The surface covered by this antibody Fv was a patch of loops on a RidA family protein from Streptomyces, where aromatic and aliphatic side chains lay among acidic and polar ones.

Target sequence: MTDGVRRVGSDGPWEEAVGYSRAVELPNGLVLVSGCTSVVNGVIDAGTPYEQTLNAFQAAFDALKTLGLGSEHVVRTRMYITHARDVDDVGRAHKELFDAVRPAASMIIVSGFIDPSLVVEVEVEAYRGDTPS

Starting Fv: VH: DVQLQESGPSLVKPSQTLSLTCSVTGDSITSRRWSWIRKFPGNRLEYMGYVSQNGDTYYNPSLKSRISITRDTSKNQYYLDLNSVTTEDTATYYCANRTLSYWGQGTLVTVSA VL: DIVLTQSPATLSVTPGNSVSLSCRASQSVSLLLHWYQQKSHESPRLLIKATFYLASGIPSRFSGSGSGTDFTLSINSVETEDFGMYFCQQERSQPLTFGGGTKLEIK

Here is the predicted structure of the unmutated complex.
């Protein structure tokens, strides 16, 4: 563990097994949140691509909340999807969550995830920064 | 270094409420989800439910409205209440974290007239 | 509910031999299958998380394999301390469920 890095866990089944954190905050205020999928209370809750996107971002927001941050601090999102046909549903969820914040964003098509019912994974980067006022 | 300890009565009469306490040391009860599990005679394990960091609960549908899991953050304890017990509720009851990597020693509760 | 069926119910083995314990799920649990050991008068102990990953302090003679619906716990060169009950548990869907167990006993 290096100086000044805060680490957040999520009780996920993979964190100890693979050796990672749900989120880390660097001394300069940059926060990196690990990829989240539609996992609600520790189990997969796979619904529509829209619902999975909301659930996945909520998991990322829960990690930010542990660090005292919220969606307003998000500066970067990445959405990994398994099917191009889901772009509109995933994009709609992203707009609902971030229309007031407008982070840098990417949507990327991938071959799949560990559980085949999952069709979306999201990554979030946030920045603590100074209070605007 | 997380440790869990169950406490409560070892004998409960049918139709009464089974009440157990789990005392947690080495971690704050608000930092994780905490579970109750029971093991019936014959080695059948049943996941009963949990309380989460914010106090929200999940209960196994098999227990429906009979179960309540609560906590007292000032004592670093969480609790199981199981209402309207029958002899079929005789089991060893364990507290554990949600990921089931830390377990208490278990306490046998017998439901008998 | 996802039903986990463990076989055999009882497995008798001479120390030093190797064994494999089976767990089958009624529907896919992907890799979200965990293994526990419970010795007499003790609490369950996590052995393997997510099919493959040994928990802290578990000897390397234990290993896990499988995916989807079929999973195996293997013990190479069984030691006398390994006798007891073994349970699988799935974390794919609520409610979390356990298998009925395999008793590993001395032959």
């Amino acid at each position: 563990m290096t100086d000044g890095v805060r680490r957040v866990g999520s009780d996920g089944p993979w964190e100890e097994a693979v050796g990672y954190s749900r989120a880390v905050e660097l001394p300069n205020g940059l926060v990196l949140v690990s990829g989240c999928t539609s996992v609600v209370n520790g189990v997969i809750d796979a619904g529509t691509p829209y619902e999975q996107t909301l659930n996945a971002f909520q998991a990322a927001f829960d990690a930010l909340k542990t660090l005292g941050l919220g969606s307003e601090h998000v500066v970067r999102t990445r959405m990994y999807i398994t099917h191009a046909r889901d772009v509109d549903d995933v994009g709609r969820a992203h707009k609902e969550l971030f229309d007031a914040v407008r982070p840098a964003a990417s949507m990327i098509i991938v071959s799949g995830f560990i559980d085949p019912s999952l069709v979306v994974e999201v990554e979030v980067e946030a920045y603590r920064g100074d209070t605007p006022s | 270094d997380v440790q869990l300890q169950e406490s409560g009565p070892s004998l409960v009469k049918p139709s009464q409420t089974l009440s157990l306490t789990c005392s947690v040391t080495g971690d704050s009860i608000t930092s994780r989800r905490w579970s109750w599990i029971r093991k019936f005679p014959g080695n059948r394990l049943e996941y009963m439910g949990y309380v989460s960091q914010n106090g929200d609960t999940y209960y196994n549908p098999s227990l429906k409205s009979r179960i309540s899991i609560t906590r007292d953050t000032s004592k670093n304890q969480y609790y199981l209440d199981l209402n309207s017990v029958t002899t079929e509720d005789t089991a060893t009851y364990y507290c554990a974290n949600r990921t089931l990597s830390y377990w208490g020693q278990g306490t046998l509760v017998t439901v008998s007239a | 509910d996802i039903v986990l069926t463990q076989s055999p119910a009882t497995l008798s083995v001479t120390p030093g031999n190797s064994v494999s314990l089976s767990c089958r799920a009624s529907q896919s649990v992907s890799l979200l299958l965990h293994w526990y050991q419970q010795k007499s008068h003790e609490s369950p102990r996590l052995l393997i998380k997510a099919t493959f990953y040994l928990a802290s302090g578990i000897p390397s003679r234990f290993s896990g394999s499988g995916s989807g619906t079929d999973f195996t716990l293997s013990i190479n060169s069984v030691e006398t301390e390994d006798f007891g009950m073994y349970f699988c548990q799935q974390e794919r869907s609520q409610p979390l469920t356990f298998g009925g167990g395999t008793k590993l006993e001395i032959k």

Binder residues carry the prefix HC (heavy chain) or LC (light chain) and are numbered sequentially along each chain; unprefixed residues belong to the target. Nothing was measured in a laboratory: every structure and outcome was computed. Each step made a swap in the parent, the best design up to that point.

The first step, LC A50Y, replaced a CDR-L2 alanine that rested against Trp14. The binder was now predicted to bind far less readily. It could not be placed reliably on the target, probably because a tyrosine ring needed more room than the space beside Trp14 offered.

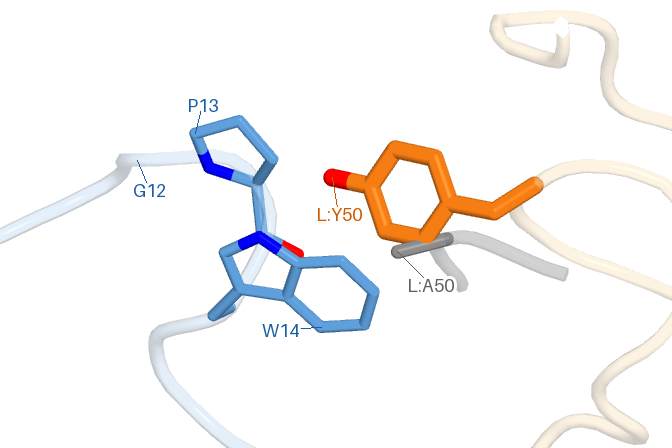
LC A50Y near Gly12, Pro13 and Trp14, with the old side chain gray, the new one orange and target residues blue. The close-ups each come from a single predicted structure, whose polar contacts are dashed; the description keeps to bonds found in a majority of the models.

LC Q94R changed a CDR-L3 glutamine that lay against Val43. The computed effect on binding was strongly detrimental. No dependable binding geometry emerged; a longer, charged side chain may have been hard to accommodate beside the valine.

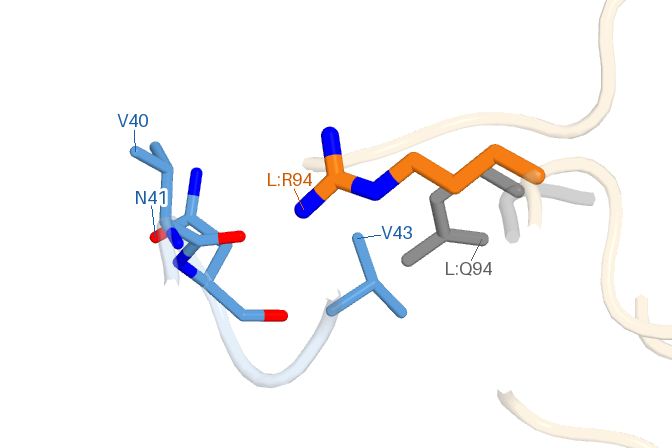
LC Q94R, overlaid on the parent's pose, near Val40, Asn41 and Val43.

Next came LC L31G, at a CDR-L1 leucine touching both Trp14 and Ile114. The prediction was reduced binding, and the pose became uncertain. Glycine has no side chain to span these hydrophobic residues, and it may also have loosened the loop.

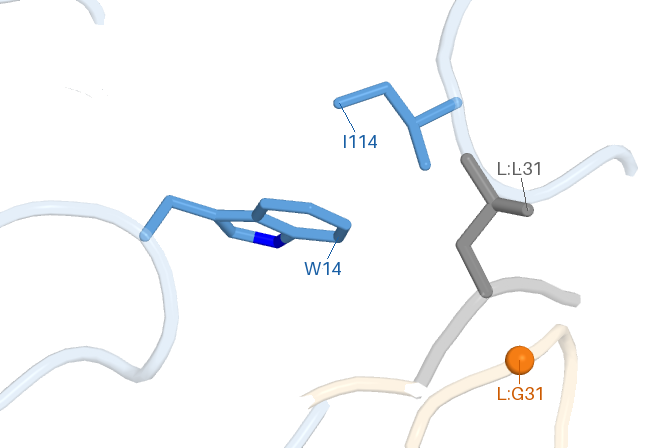
LC L31G beside Trp14 and Ile114.

LC R92Y removed a CDR-L3 arginine that leaned on Ile44 and Asp115, formed a salt bridge with that aspartate and hydrogen-bonded to Ser117. Introduced into the parent, it severely impaired modelled binding. The complex was poorly defined, plausibly because a neutral ring could not replace the charge pairing.

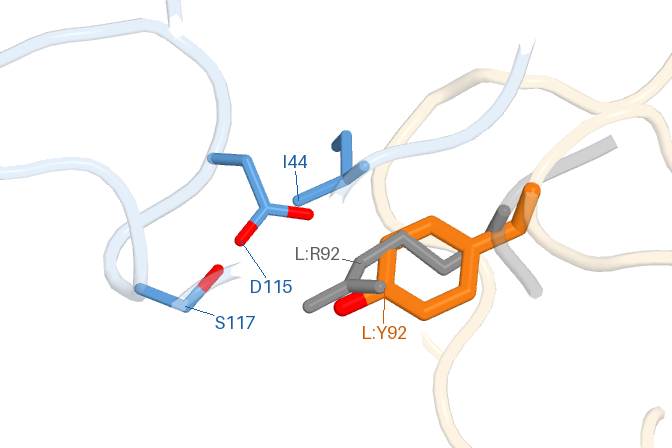
LC R92Y with Ile44, Asp115 and Ser117.

LC S30D altered a CDR-L1 serine that sat against Asp115 and hydrogen-bonded to it. This variant was expected to bind much less readily, and its placement was unreliable. The swap likely traded a hydrogen-bond donor for repulsion between carboxylates.

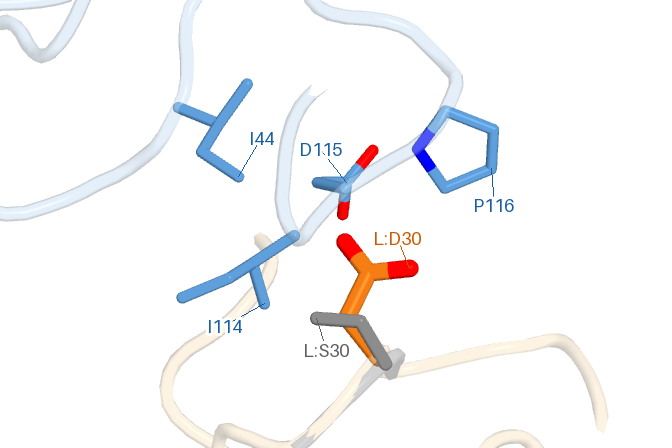
LC S30D, overlaid on the parent's pose, near Ile44, Ile114, Asp115 and Pro116.

LC L31V returned to the leucine between Trp14 and Ile114. Its predicted effect was detrimental, again without a trustworthy pose. Valine is hydrophobic but shorter, and perhaps could not fill the same space.

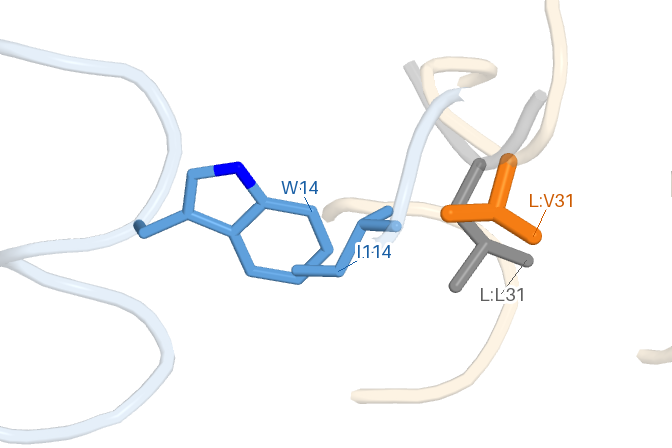
LC L31V beside Trp14 and Ile114.

The following step, LC Q94N, shortened the glutamine beside Val43 by one methylene. The calculation indicated enhanced binding, and this variant became the parent. LC Asn94 kept the Val43 contact and added a hydrogen bond to the backbone of Asn41. The shorter arm apparently held the amide at a suitable distance from that loop.

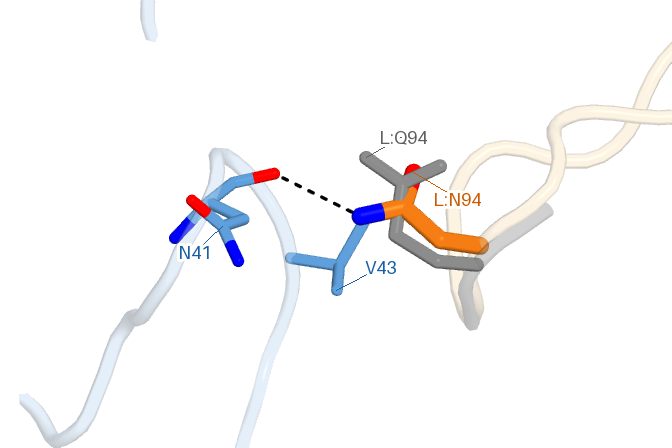
LC Q94N with Asn41 and Val43.

HC R32K exchanged a CDR-H1 arginine that only grazed Asp11. In the new parent, it left predicted binding about the same and was not retained. The lysine made closer contact with Asp11, but either positive side chain seemed to serve at this peripheral position.

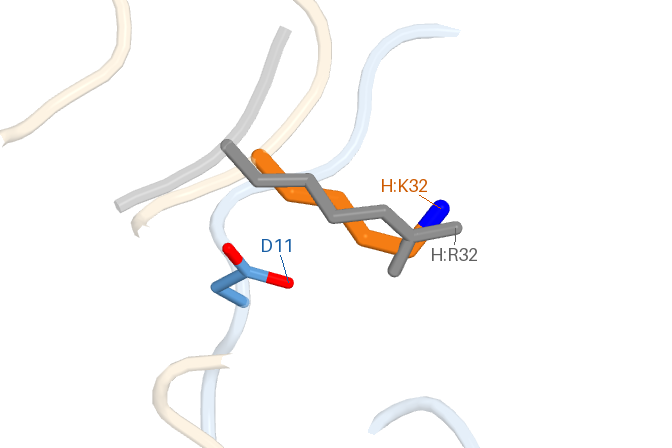
HC R32K beside Asp11.

LC R92S revisited the arginine that engaged Ile44, Asp115 and Ser117, and which in this parent also hydrogen-bonded to the Ile44 backbone. The binder was predicted to associate far less readily. No credible pose was found, consistent with serine lacking both the reach and the charge.

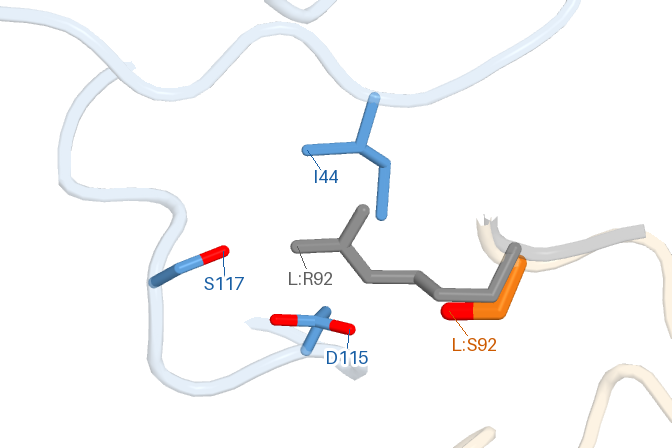
LC R92S with Ile44, Asp115 and Ser117.

LC L31I replaced the leucine touching Trp14 and Ile114 with its isomer. The modelled effect was unfavorable. Isoleucine kept both contacts, but neighboring LC Leu32 lost Pro13 and Trp14. Meanwhile HC Arg32 gained a salt bridge with Asp11, and HC Arg33 a hydrogen bond to the Asp11 backbone. Branching nearer the main chain may have shifted the fit, at a cost those polar gains did not repay.

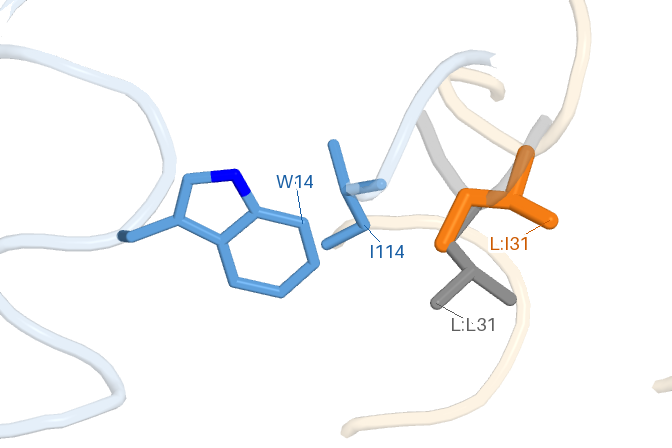
LC L31I beside Trp14 and Ile114.

HC Q53S shortened a CDR-H2 glutamine that brushed Asp11. The prediction was essentially unchanged binding, and the parent stayed. Serine made no persistent contact with the target, suggesting that the glutamine had contributed little.

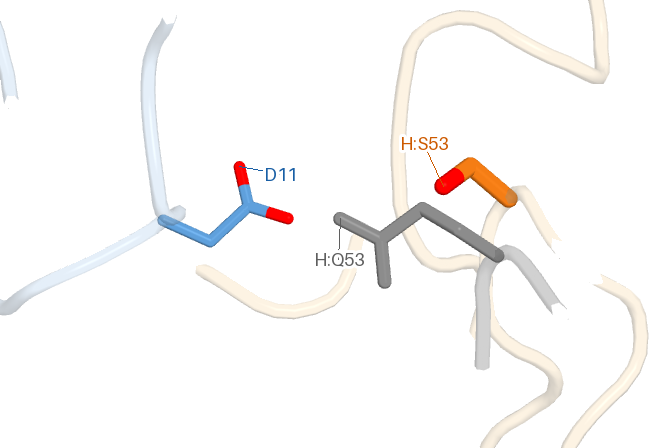
HC Q53S near Asp11.

LC E91D trimmed a CDR-L3 glutamate that lay against Pro13. Placed in the parent, it sharply impaired computed binding. The aspartate only skimmed Pro13, Gly42 and Val43, although HC Arg32 gained a salt bridge with Asp11 and HC Arg98 reached Gly42. Looser packing at Pro13 may have mattered, but the contacts did not fully explain so large a loss.

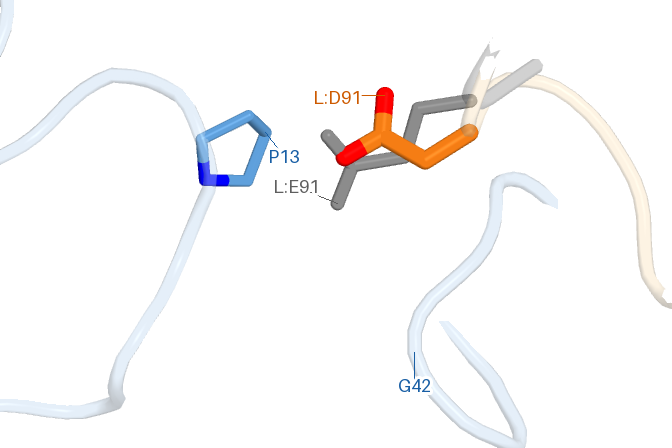
LC E91D with Pro13 and Gly42.

LC R92N put an amide in place of the arginine that linked Ile44, Asp115 and Ser117. The variant was expected to bind far less readily, and its orientation was unresolved. Asparagine can donate hydrogen bonds, but short, neutral donors were apparently insufficient here.

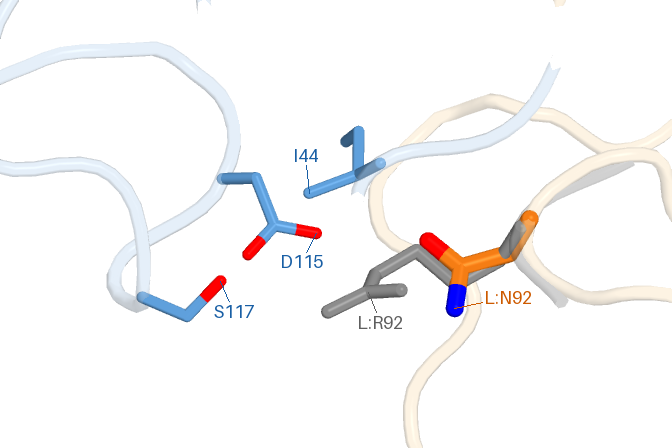
LC R92N, overlaid on the parent's pose, with Ile44, Asp115 and Ser117.

LC R92K kept the positive charge at that same arginine, the salt-bridge partner of Asp115. The predicted effect was strongly detrimental. Lysine preserved the salt bridge but lost Ile44 and Ser117; LC Ser30 also let go of Asp115, and LC Leu31 of Ile114, while HC Arg98 picked up Asp11. Charge alone thus seemed inadequate. Arginine's flat guanidinium can donate hydrogen bonds in several directions, which probably secured this whole region.

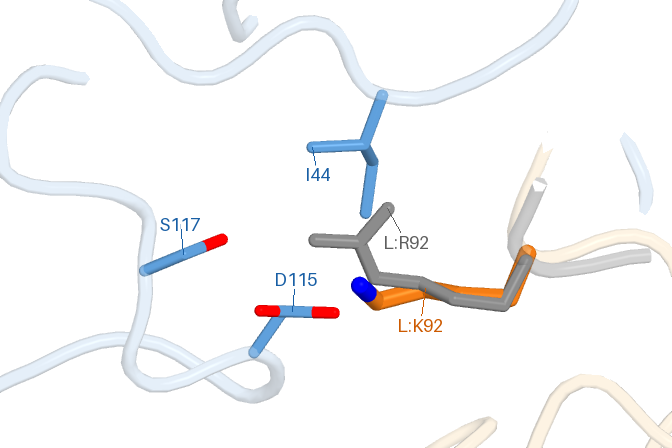
LC R92K with Ile44, Asp115 and Ser117.

LC Y53N replaced a CDR-L2 tyrosine that covered Trp14, Ala17 and Val18. The calculation pointed to reduced binding. Asparagine reached only Ala17, so the likely cost was the hydrophobic surface that the ring had buried.

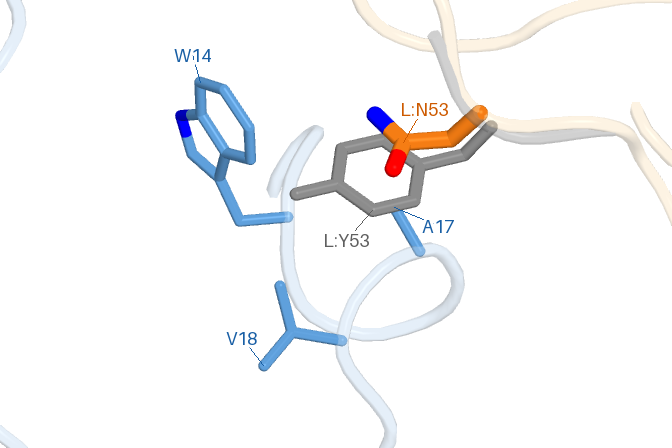
LC Y53N with Trp14, Ala17 and Val18.

HC Y50K changed a CDR-H2 tyrosine that hydrogen-bonded to the Asn41 backbone. Swapped into the parent, it impaired predicted binding. Lysine found no lasting partner on the target, perhaps because its flexible chain could not hold a donor in place as the ring had.

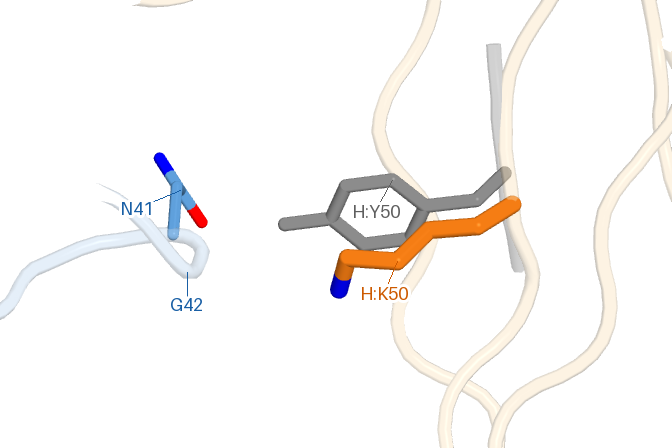
HC Y50K near Asn41 and Gly42.

LC A50V enlarged the alanine resting against Trp14. The binder was now predicted to bind more readily, and the swap was kept. Valine touched Pro13 as well as Trp14, although LC Leu32 lost its Trp14 contact. A modest hydrophobic addition appeared to fill a space too small for tyrosine.

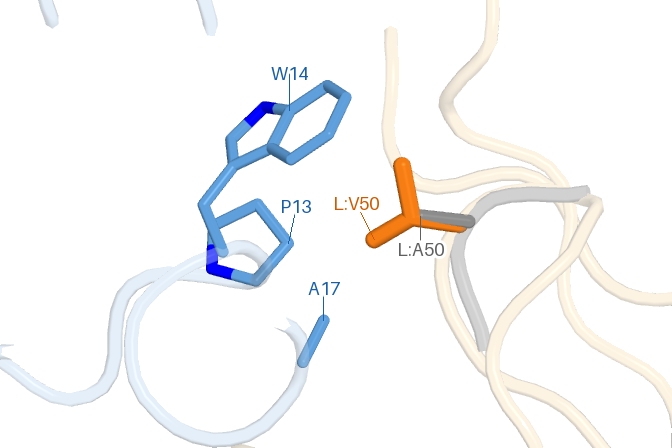
LC A50V with Pro13, Trp14 and Ala17.

The best design overall carried LC A50V+Q94N. Its predicted binding was far better than that of the starting Fv, and its interface was modelled with confidence.

Final Fv: VH: DVQLQESGPSLVKPSQTLSLTCSVTGDSITSRRWSWIRKFPGNRLEYMGYVSQNGDTYYNPSLKSRISITRDTSKNQYYLDLNSVTTEDTATYYCANRTLSYWGQGTLVTVSA VL: DIVLTQSPATLSVTPGNSVSLSCRASQSVSLLLHWYQQKSHESPRLLIKVTFYLASGIPSRFSGSGSGTDFTLSINSVETEDFGMYFCQQERSNPLTFGGGTKLEIK

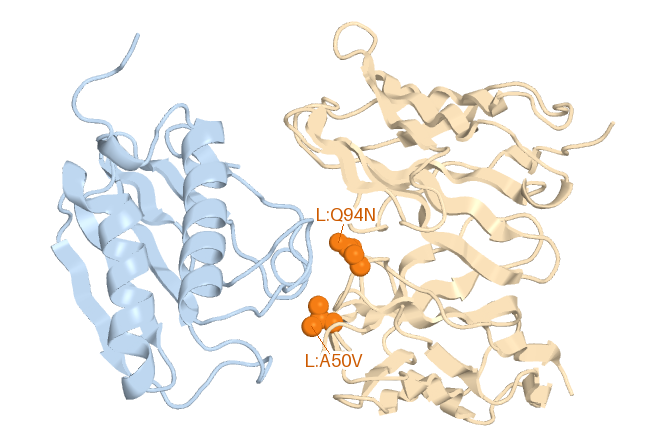
The final complex, with the target pale blue, the binder pale orange and the side chains that differ from the start as orange spheres.

The predictions favored a binder that met Asp115 with arginine at LC 92, which also engaged Ile44 and Ser117, and with a small hydrogen-bond donor, serine, at LC 30. The hydrophobic patch around Pro13 and Trp14 called for closely fitted shapes: leucine at LC 31, valine at LC 50, an aromatic ring at LC 53 and the full length of glutamate at LC 91. The Asn41 backbone was best served by well-positioned donors, asparagine at LC 94 and tyrosine at HC 50. HC Arg33 paired with Asp11 but was never varied, while nearby HC 32 and HC 53 tolerated the swaps tried.

The predictions disfavored every tested replacement of LC Arg92, even lysine, as well as an acid facing Asp115, a bulky ring at LC 50, and long positive side chains at LC 94 or HC 50. They also argued against shortening or rebranching LC Leu31 and against shrinking LC Tyr53 or LC Glu91.